# Side-chain swaps in a minibinder against isochorismatase

The target is an isochorismatase, or possibly a single domain of one, and the binder is a helical miniprotein of 90 residues.

Target sequence: MSQGKLIYDIADFYAEIAAILRITTEELAEFESPQEAGVDSVRLLTLSEKWRKRGIDVSFMELAERPGFTAWWELLSARMPVTECEHP

Starting binder sequence: SDYKYLELLVRIALKNPDNEKFVKAVHVFFGFFMKLKREGRKPTVEEVAKEMKKNGKIDELKEIRSKLREAIKKGEYVELAKELLKKLEN

Structure prediction before any mutation:
């Protein structure tokens, strides 16, 4: 059932990471990995908590174990509530 | 597993962002923790500390111990911080 609500999509995902790093999404796109972009352990914890508040239950360690943005997006997509199922 | 001790350090760092020396020490600890995992080695606090000593990161370990003692003194995370501190003493 379409809920008519805002869908958390991949653009929102990159925007949230860019905001934590205080850079633009265009700048973020130049990096191959979260680590190269400057996502450290504190930012990993912050992101995991933000996503959990959104109902996307991902842990600090699950993010730490995955080396790339694509793996992160796949993890988040798999954990999203059914009402946010419009994904790439 | 010892993930709870890693998370404790990161939470303390998150709550004290202006403590740059400690934040850097936690990032170093985290890096060695993840290095052991990538190598298929068991990432215990004891093994991470050994690896850090081997790589000249003794000052970072001292900073972590110092801040754990401060947290215990403030009554913060007392039981977990004491456990971690014991593991780091050698």
């Amino acid at each position: 059932m379409s809920q008519g609500k805002l869908i958390y999509d991949i653009a929102d995902f990159y925007a949230e990471i860019a905001a934590i790093l205080r850079i633009t999404t265009e700048e973020l796109a130049e990096f191959e990995s979260p680590q190269e972009a400057g996502v450290d352990s504190v930012r990993l914890l912050t992101l995991s908590e933000k996503w959990r508040k959104r109902g996307i239950d991902v842990s600090f360690m699950e993010l730490a174990e995955r080396p790339g943005f694509t793996a992160w997006w796949e993890l988040l997509s798999a954990r999203m509530p059914v009402t946010e199922c419009e994904h790439p | 597993s010892d993930y709870k001790y890693l998370e404790l350090l990161v939470r303390i760092a998150l709550k004290n962002p202006d403590n740059e020396k400690f934040v850097k020490a936690v990032h170093v600890f985290f890096g060695f923790f993840m290095k052991l995992k990538r190598e298929g080695r068991k990432p215990t606090v004891e093994e991470v500390a050994k690896e850090m000593k081997k790589n000249g990161k003794i000052d970072e370990l001292k900073e972590i111990r110092s801040k754990l003692r401060e947290a215990i003194k403030k009554g913060e995370y007392v039981e977990l911080a004491k456990e971690l501190l014991k593991k780091l003493e050698n």

The site on the target is mostly helical. It combines nonpolar residues (Val42, Leu44, Leu45, Phe60, Met61, Ala64), polar ones (Gln35, Ser41, Thr46) and acidic ones (Glu49, Glu65 and, in a loop, Asp40).

All structures and binding effects described here come from calculation, not experiment. Each variant is compared with the working design, the best one up to that point. This is initially the starting binder, which has no reliable modelled position on the target.

## L14K

Predicted affinity rises with L14K, in the binder's first helix, and the variant becomes the working design. The binder now takes up a defined pose, with Lys14 lying against the target's Val42, Leu45 and Thr46 and forming a salt bridge to Glu49. Lysine plausibly suits this spot because its hydrocarbon stem covers nonpolar surface while its charged tip reaches the acid.

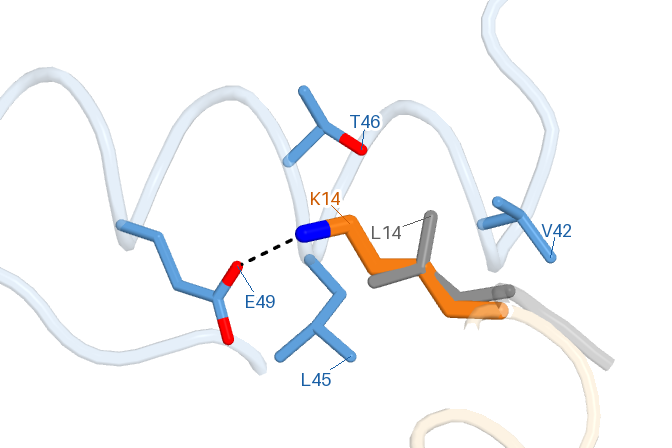
L14K beside the target's Val42, Leu45, Thr46 and Glu49, with the old side chain in gray, the new one in orange and target residues in blue. Here and below, any dashes link polar atoms that lie close in one sampled model; the text goes by what most predictions agree on, which may be fewer bonds.

## K14E

K14E scores far below the working design and is discarded. With glutamate in place of lysine, the model no longer places the binder reliably. The likely cause is that attraction to the target's Glu49 turns into repulsion.

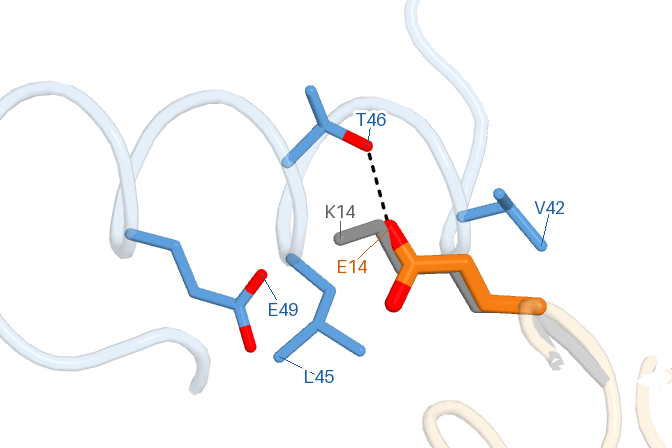
K14E with the target's Val42, Leu45, Thr46 and Glu49.

## G31L

With G31L, in the second helix, predicted affinity rises, and the swap is kept. Neither residue makes lasting contact with the target, but the binder's His27 gains a hydrogen bond to the backbone of target Ser41. Leucine favors helices more than glycine does, so it may help indirectly by steadying this one.

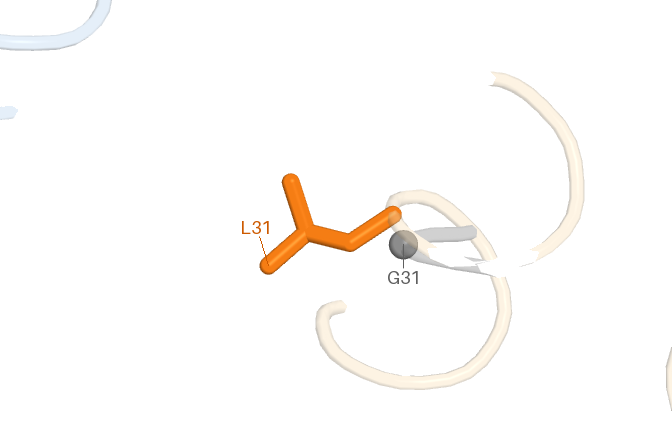
G31L, with no target residue near enough to draw.

## K37H

K37H scores about level with the working design and is not adopted. Lys37, in the second helix, rests against the target's Glu65 and forms a salt bridge with it, whereas histidine only grazes that residue. This ion pair therefore seems to contribute little.

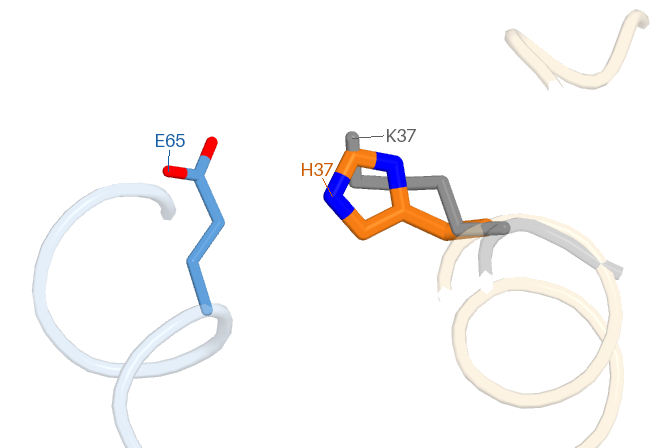
K37H with the target's Glu65.

## E7N + R11E + F30I

Predicted affinity falls sharply for E7N + R11E + F30I, so the working design stands. The variant has no dependable pose. Beforehand, Glu7 brushes the target's Leu45, and Arg11 leans on Leu45 and pairs with Glu49, despite the nearby target Arg52. Phe30 contacts the target's Ser41, Leu44, Phe60 and Ala64. Placing an acid near Glu49 and shrinking the aromatic side chain could both hurt, but their effects cannot be separated.

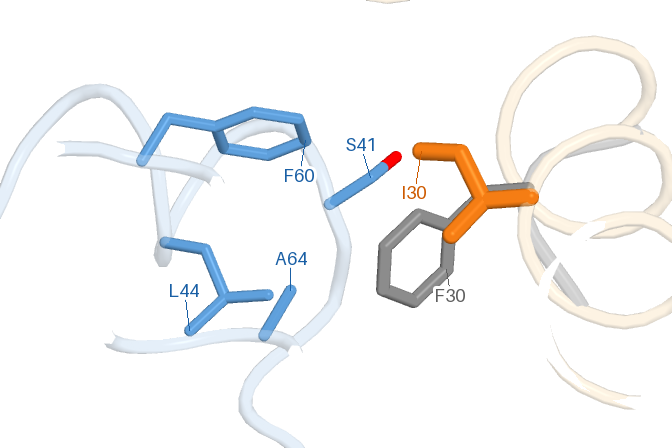
F30I, with the variant laid onto the earlier design's pose, beside the target's Ser41, Leu44, Phe60 and Ala64.

## H27N

The H27N variant scores above the working design and replaces it. His27, in the second helix, touches the target's Asp40 and hydrogen-bonds to the Ser41 backbone. Asparagine gives up the Asp40 contact, keeps the backbone bond and adds another hydrogen bond to Ser41. Its compact amide, both a donor and an acceptor, appears well matched to the serine.

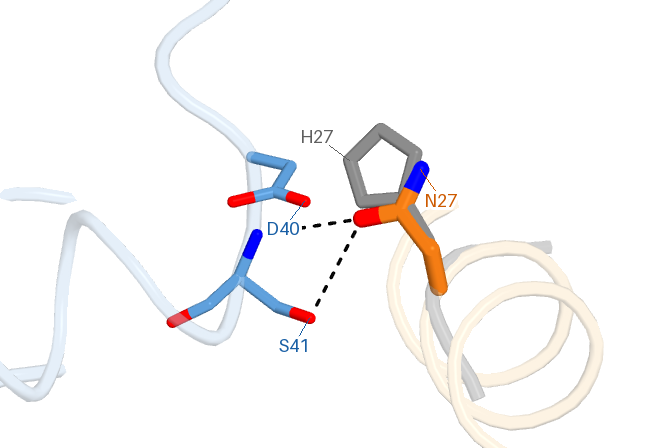
H27N with the target's Asp40 and Ser41.

## N27Y

N27Y brings a large fall in predicted affinity, and Asn27 stays. Tyrosine rests against the target's Asp40 but loses the hydrogen bonding to Ser41 that asparagine and histidine each provide. The position seems to need a polar group at the right distance, which added bulk cannot replace.

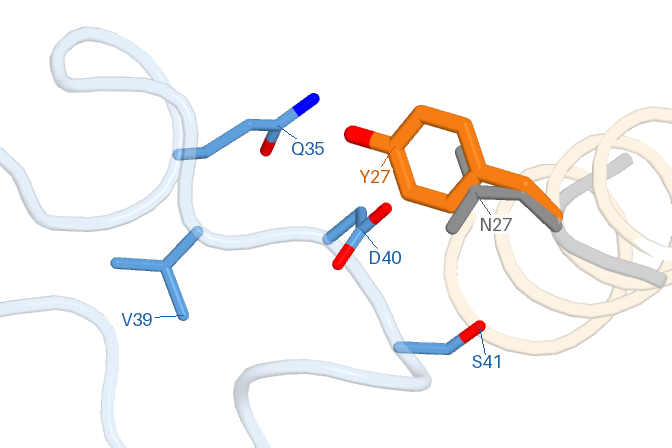
N27Y with the target's Gln35, Val39, Asp40 and Ser41.

## Y3W + F30Y + F33S

Together, Y3W + F30Y + F33S score below the working design and are dropped. In the first helix, Trp3 extends the tyrosine's contact with target Met61 to Ala64 and Glu65, hydrogen-bonding to the latter. Tyr30 keeps Ser41 and Leu44 but exchanges Phe60 and Ala64 for Asp40, while Ser33 loses the phenylalanine's faint contact with Met61.

Elsewhere, the binder's Glu7 reaches target Phe60, its Met34 moves from Met61 and Glu65 to Gln35, and its Lys37 loses the Glu65 salt bridge. The second helix seems to sit differently, though no single swap can be blamed.

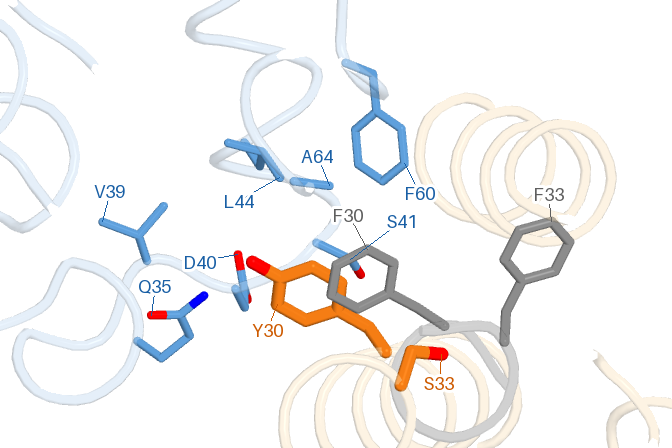
F30Y and F33S with the target's Gln35, Val39, Asp40, Ser41, Leu44, Phe60 and Ala64.

## F30L

Predicted affinity falls with F30L, which is not kept. Leucine still meets the target's Ser41 and Phe60 but misses Leu44 and Ala64. The binder's Leu6 gains contact with target Met61, but Val10 loses Val42 and Asn27 loses a hydrogen bond to Ser41. The broad phenyl ring probably fills this patch better and helps hold neighboring contacts in place.

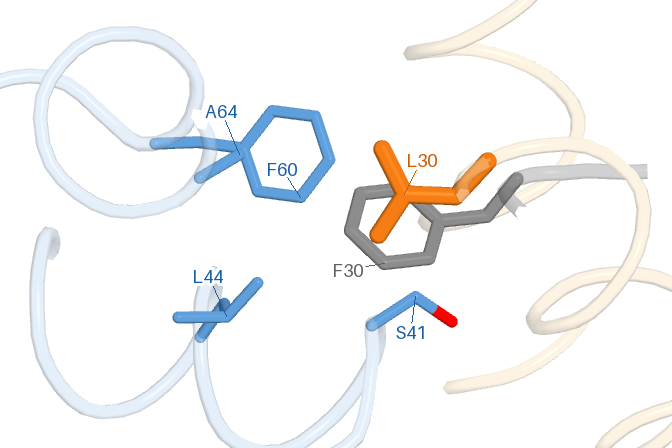
F30L with the target's Ser41, Leu44, Phe60 and Ala64.

## K14L + N27H + V28I

The combination K14L + N27H + V28I scores below the working design and is set aside. Leu14 still covers the target's Val42 and Leu45 but loses Thr46 and the Glu49 salt bridge. His27 regains Asp40 and keeps only the backbone bond to Ser41, and position 28 has no stable target contact either way. The result agrees with the earlier gains from Lys14 and Asn27, although the pose survives here without them.

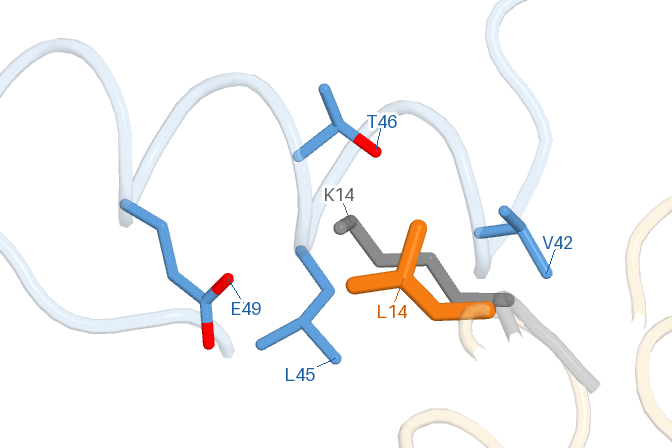
K14L with the target's Val42, Leu45, Thr46 and Glu49.

## N55L

N55L leaves predicted affinity essentially unchanged and is not carried forward. Neither side chain engages the target from this third-helix position. The binder's Arg11 comes close to the like-charged target Arg52, at no apparent cost.

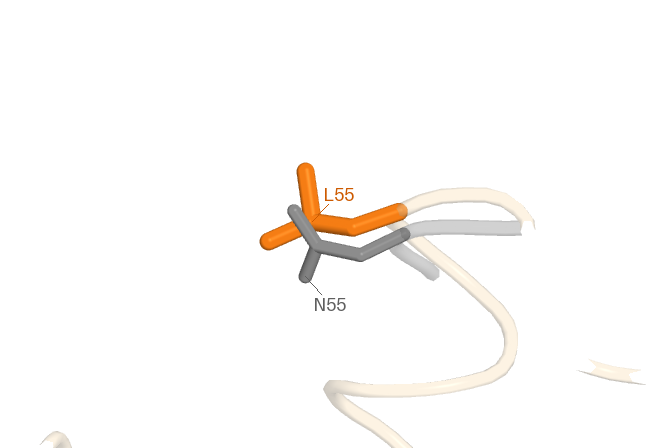
N55L, with no target residue close enough to show.

## K67A

K67A, in the fourth helix, scores on a par with the working design, which is retained. Lysine and alanine both lack steady contact with the target. A new contact between the binder's Glu7 and target Phe60 brings no evident benefit.

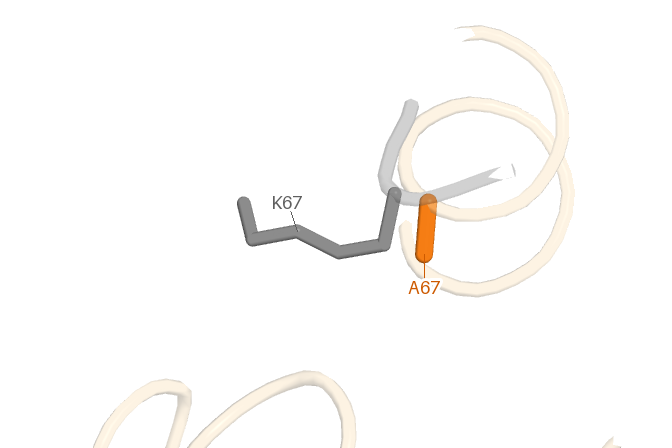
K67A, with no target residue within drawing range.

## E7R

For E7R, predicted affinity falls, and Glu7 remains. In the working design, this first-helix glutamate lies against the target's Leu45. Arginine only skims Phe60, and the binder's Arg11 also loses its contact with Leu45. The new arginine sits one turn from Arg11 and may displace it, while forming no salt bridge of its own with the target.

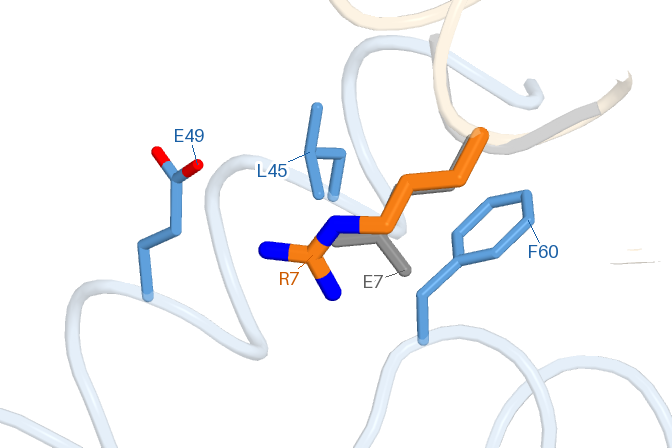
E7R with the target's Leu45, Glu49 and Phe60.

## Y3F + E7G + R11F

Y3F + E7G + R11F scores below the working design and is rejected. Phe3 preserves the contact with target Met61, but Gly7 no longer reaches Leu45. Phe11 barely meets Leu45 and cannot form arginine's salt bridge to Glu49. These losses, or glycine's tendency to loosen a helix, could account for the decline.

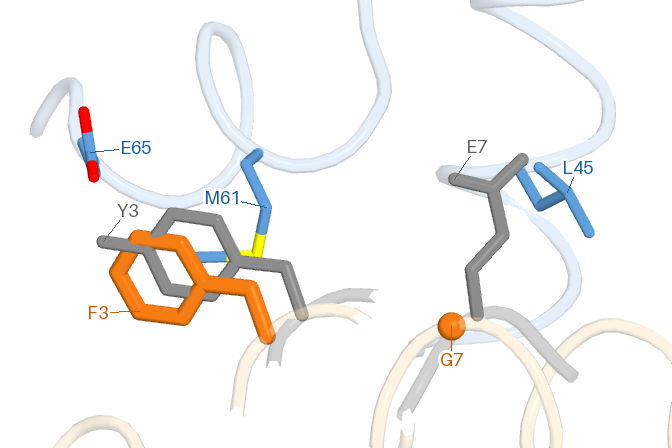
Y3F and E7G with the target's Leu45, Met61 and Glu65.

## Y3D + K21E + L84I

Predicted affinity rises with Y3D + K21E + L84I, and all three swaps enter the working design. Asp3 keeps the contact with target Met61 but brings a negative charge near Glu65. Positions 21 and 84, in the second and fifth helices, have no lasting target contact before or after. The binder's Glu7 gains contact with target Phe60, and its Lys37 lies less closely against Glu65. These contacts do not explain the gain, and no one swap can be credited.

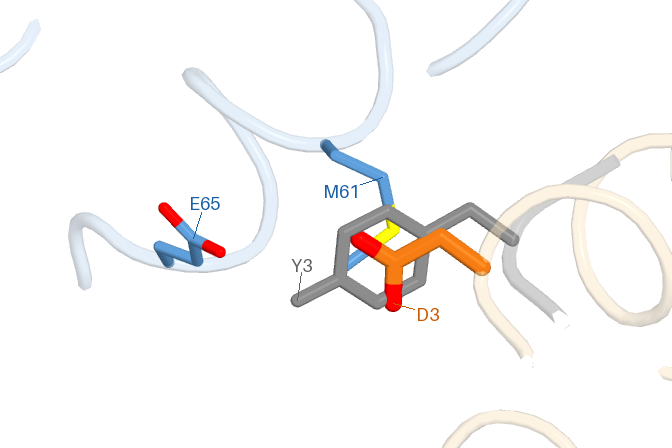
Y3D with the target's Met61 and Glu65.

## F22L

With F22L, predicted affinity holds about steady, and Phe22 is retained. Neither residue engages the target from this part of the second helix, and a smaller nonpolar side chain appears to be tolerated.

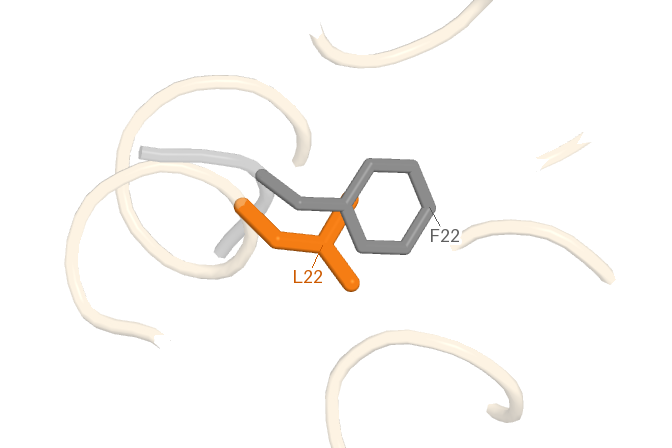
F22L, with no target residue near enough to appear.

## R65A + K67A + N90A

R65A + K67A + N90A scores much like the working design and is not adopted. The binder's Arg65 and Lys67 lie in the fourth helix, and Asn90 ends the chain. Neither they nor the alanines make steady target contact, consistent with the neutral result.

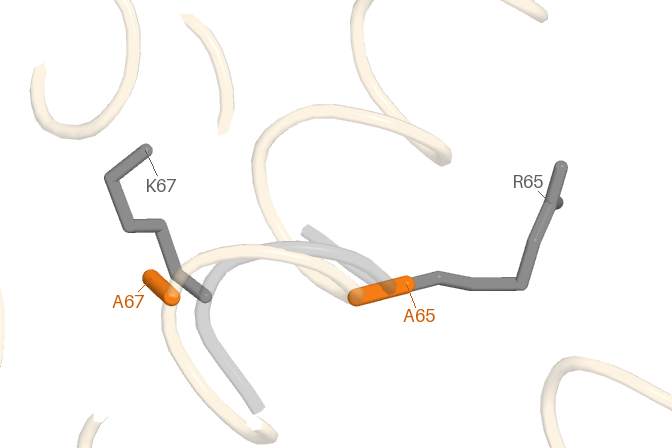
R65A and K67A, with no target residue close enough to draw.

## D3E

Predicted affinity barely moves with D3E, so Asp3 stays. Both acids touch the target's Met61 and sit near the like-charged Glu65, and the binder's Lys37 regains its closer contact with Glu65. Side-chain length seems to matter little between these two.

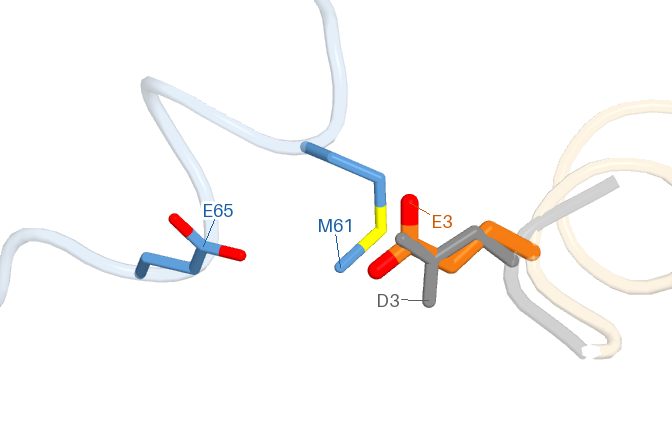
D3E with the target's Met61 and Glu65.

## The final design

The best design overall carries Y3D + L14K + K21E + H27N + G31L + L84I. It scores far above the starting binder, and its interface is predicted with confidence.

Final binder sequence: SDDKYLELLVRIAKKNPDNEEFVKAVNVFFLFFMKLKREGRKPTVEEVAKEMKKNGKIDELKEIRSKLREAIKKGEYVELAKEILKKLEN

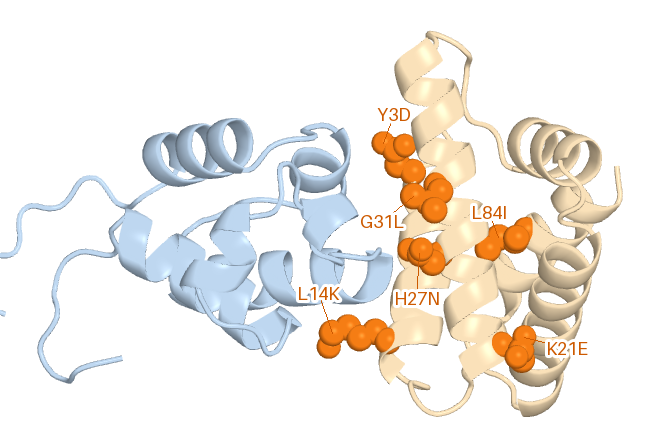
The whole final complex, with the target in pale blue, the binder in pale orange and side chains that differ from the start as orange spheres.

## What this target wants from a binder

The predictions favor an interface built from the binder's first two helices. In the first, Lys14 and Arg11 supply long, positive side chains that cover the target's Leu45 and pair with Glu49. Val10 provides nonpolar contact with the target's Ser41, Val42, Leu45 and Phe60, and Leu6 and Glu7 also meet Phe60. Position 3 touches target Met61 and tolerates either acid.

In the second helix, the predictions favor phenylalanine at 30, spanning the target's Ser41, Leu44, Phe60 and Ala64, and asparagine at 27, hydrogen-bonding to Ser41. Leucine is preferred to glycine at 31, probably for helix support. Met34 covers the target's Met61, Ala64 and Glu65, while the salt bridge from Lys37 to Glu65 appears dispensable.

The predictions argue most strongly against glutamate at binder position 14 and tyrosine at 27, and also against leucine at 30 and arginine at 7. An acid at 11 is suspect, though it is tested only alongside other swaps. The swaps tried at 22, 55, 65, 67 and 90, which lack steady target contact, make little predicted difference.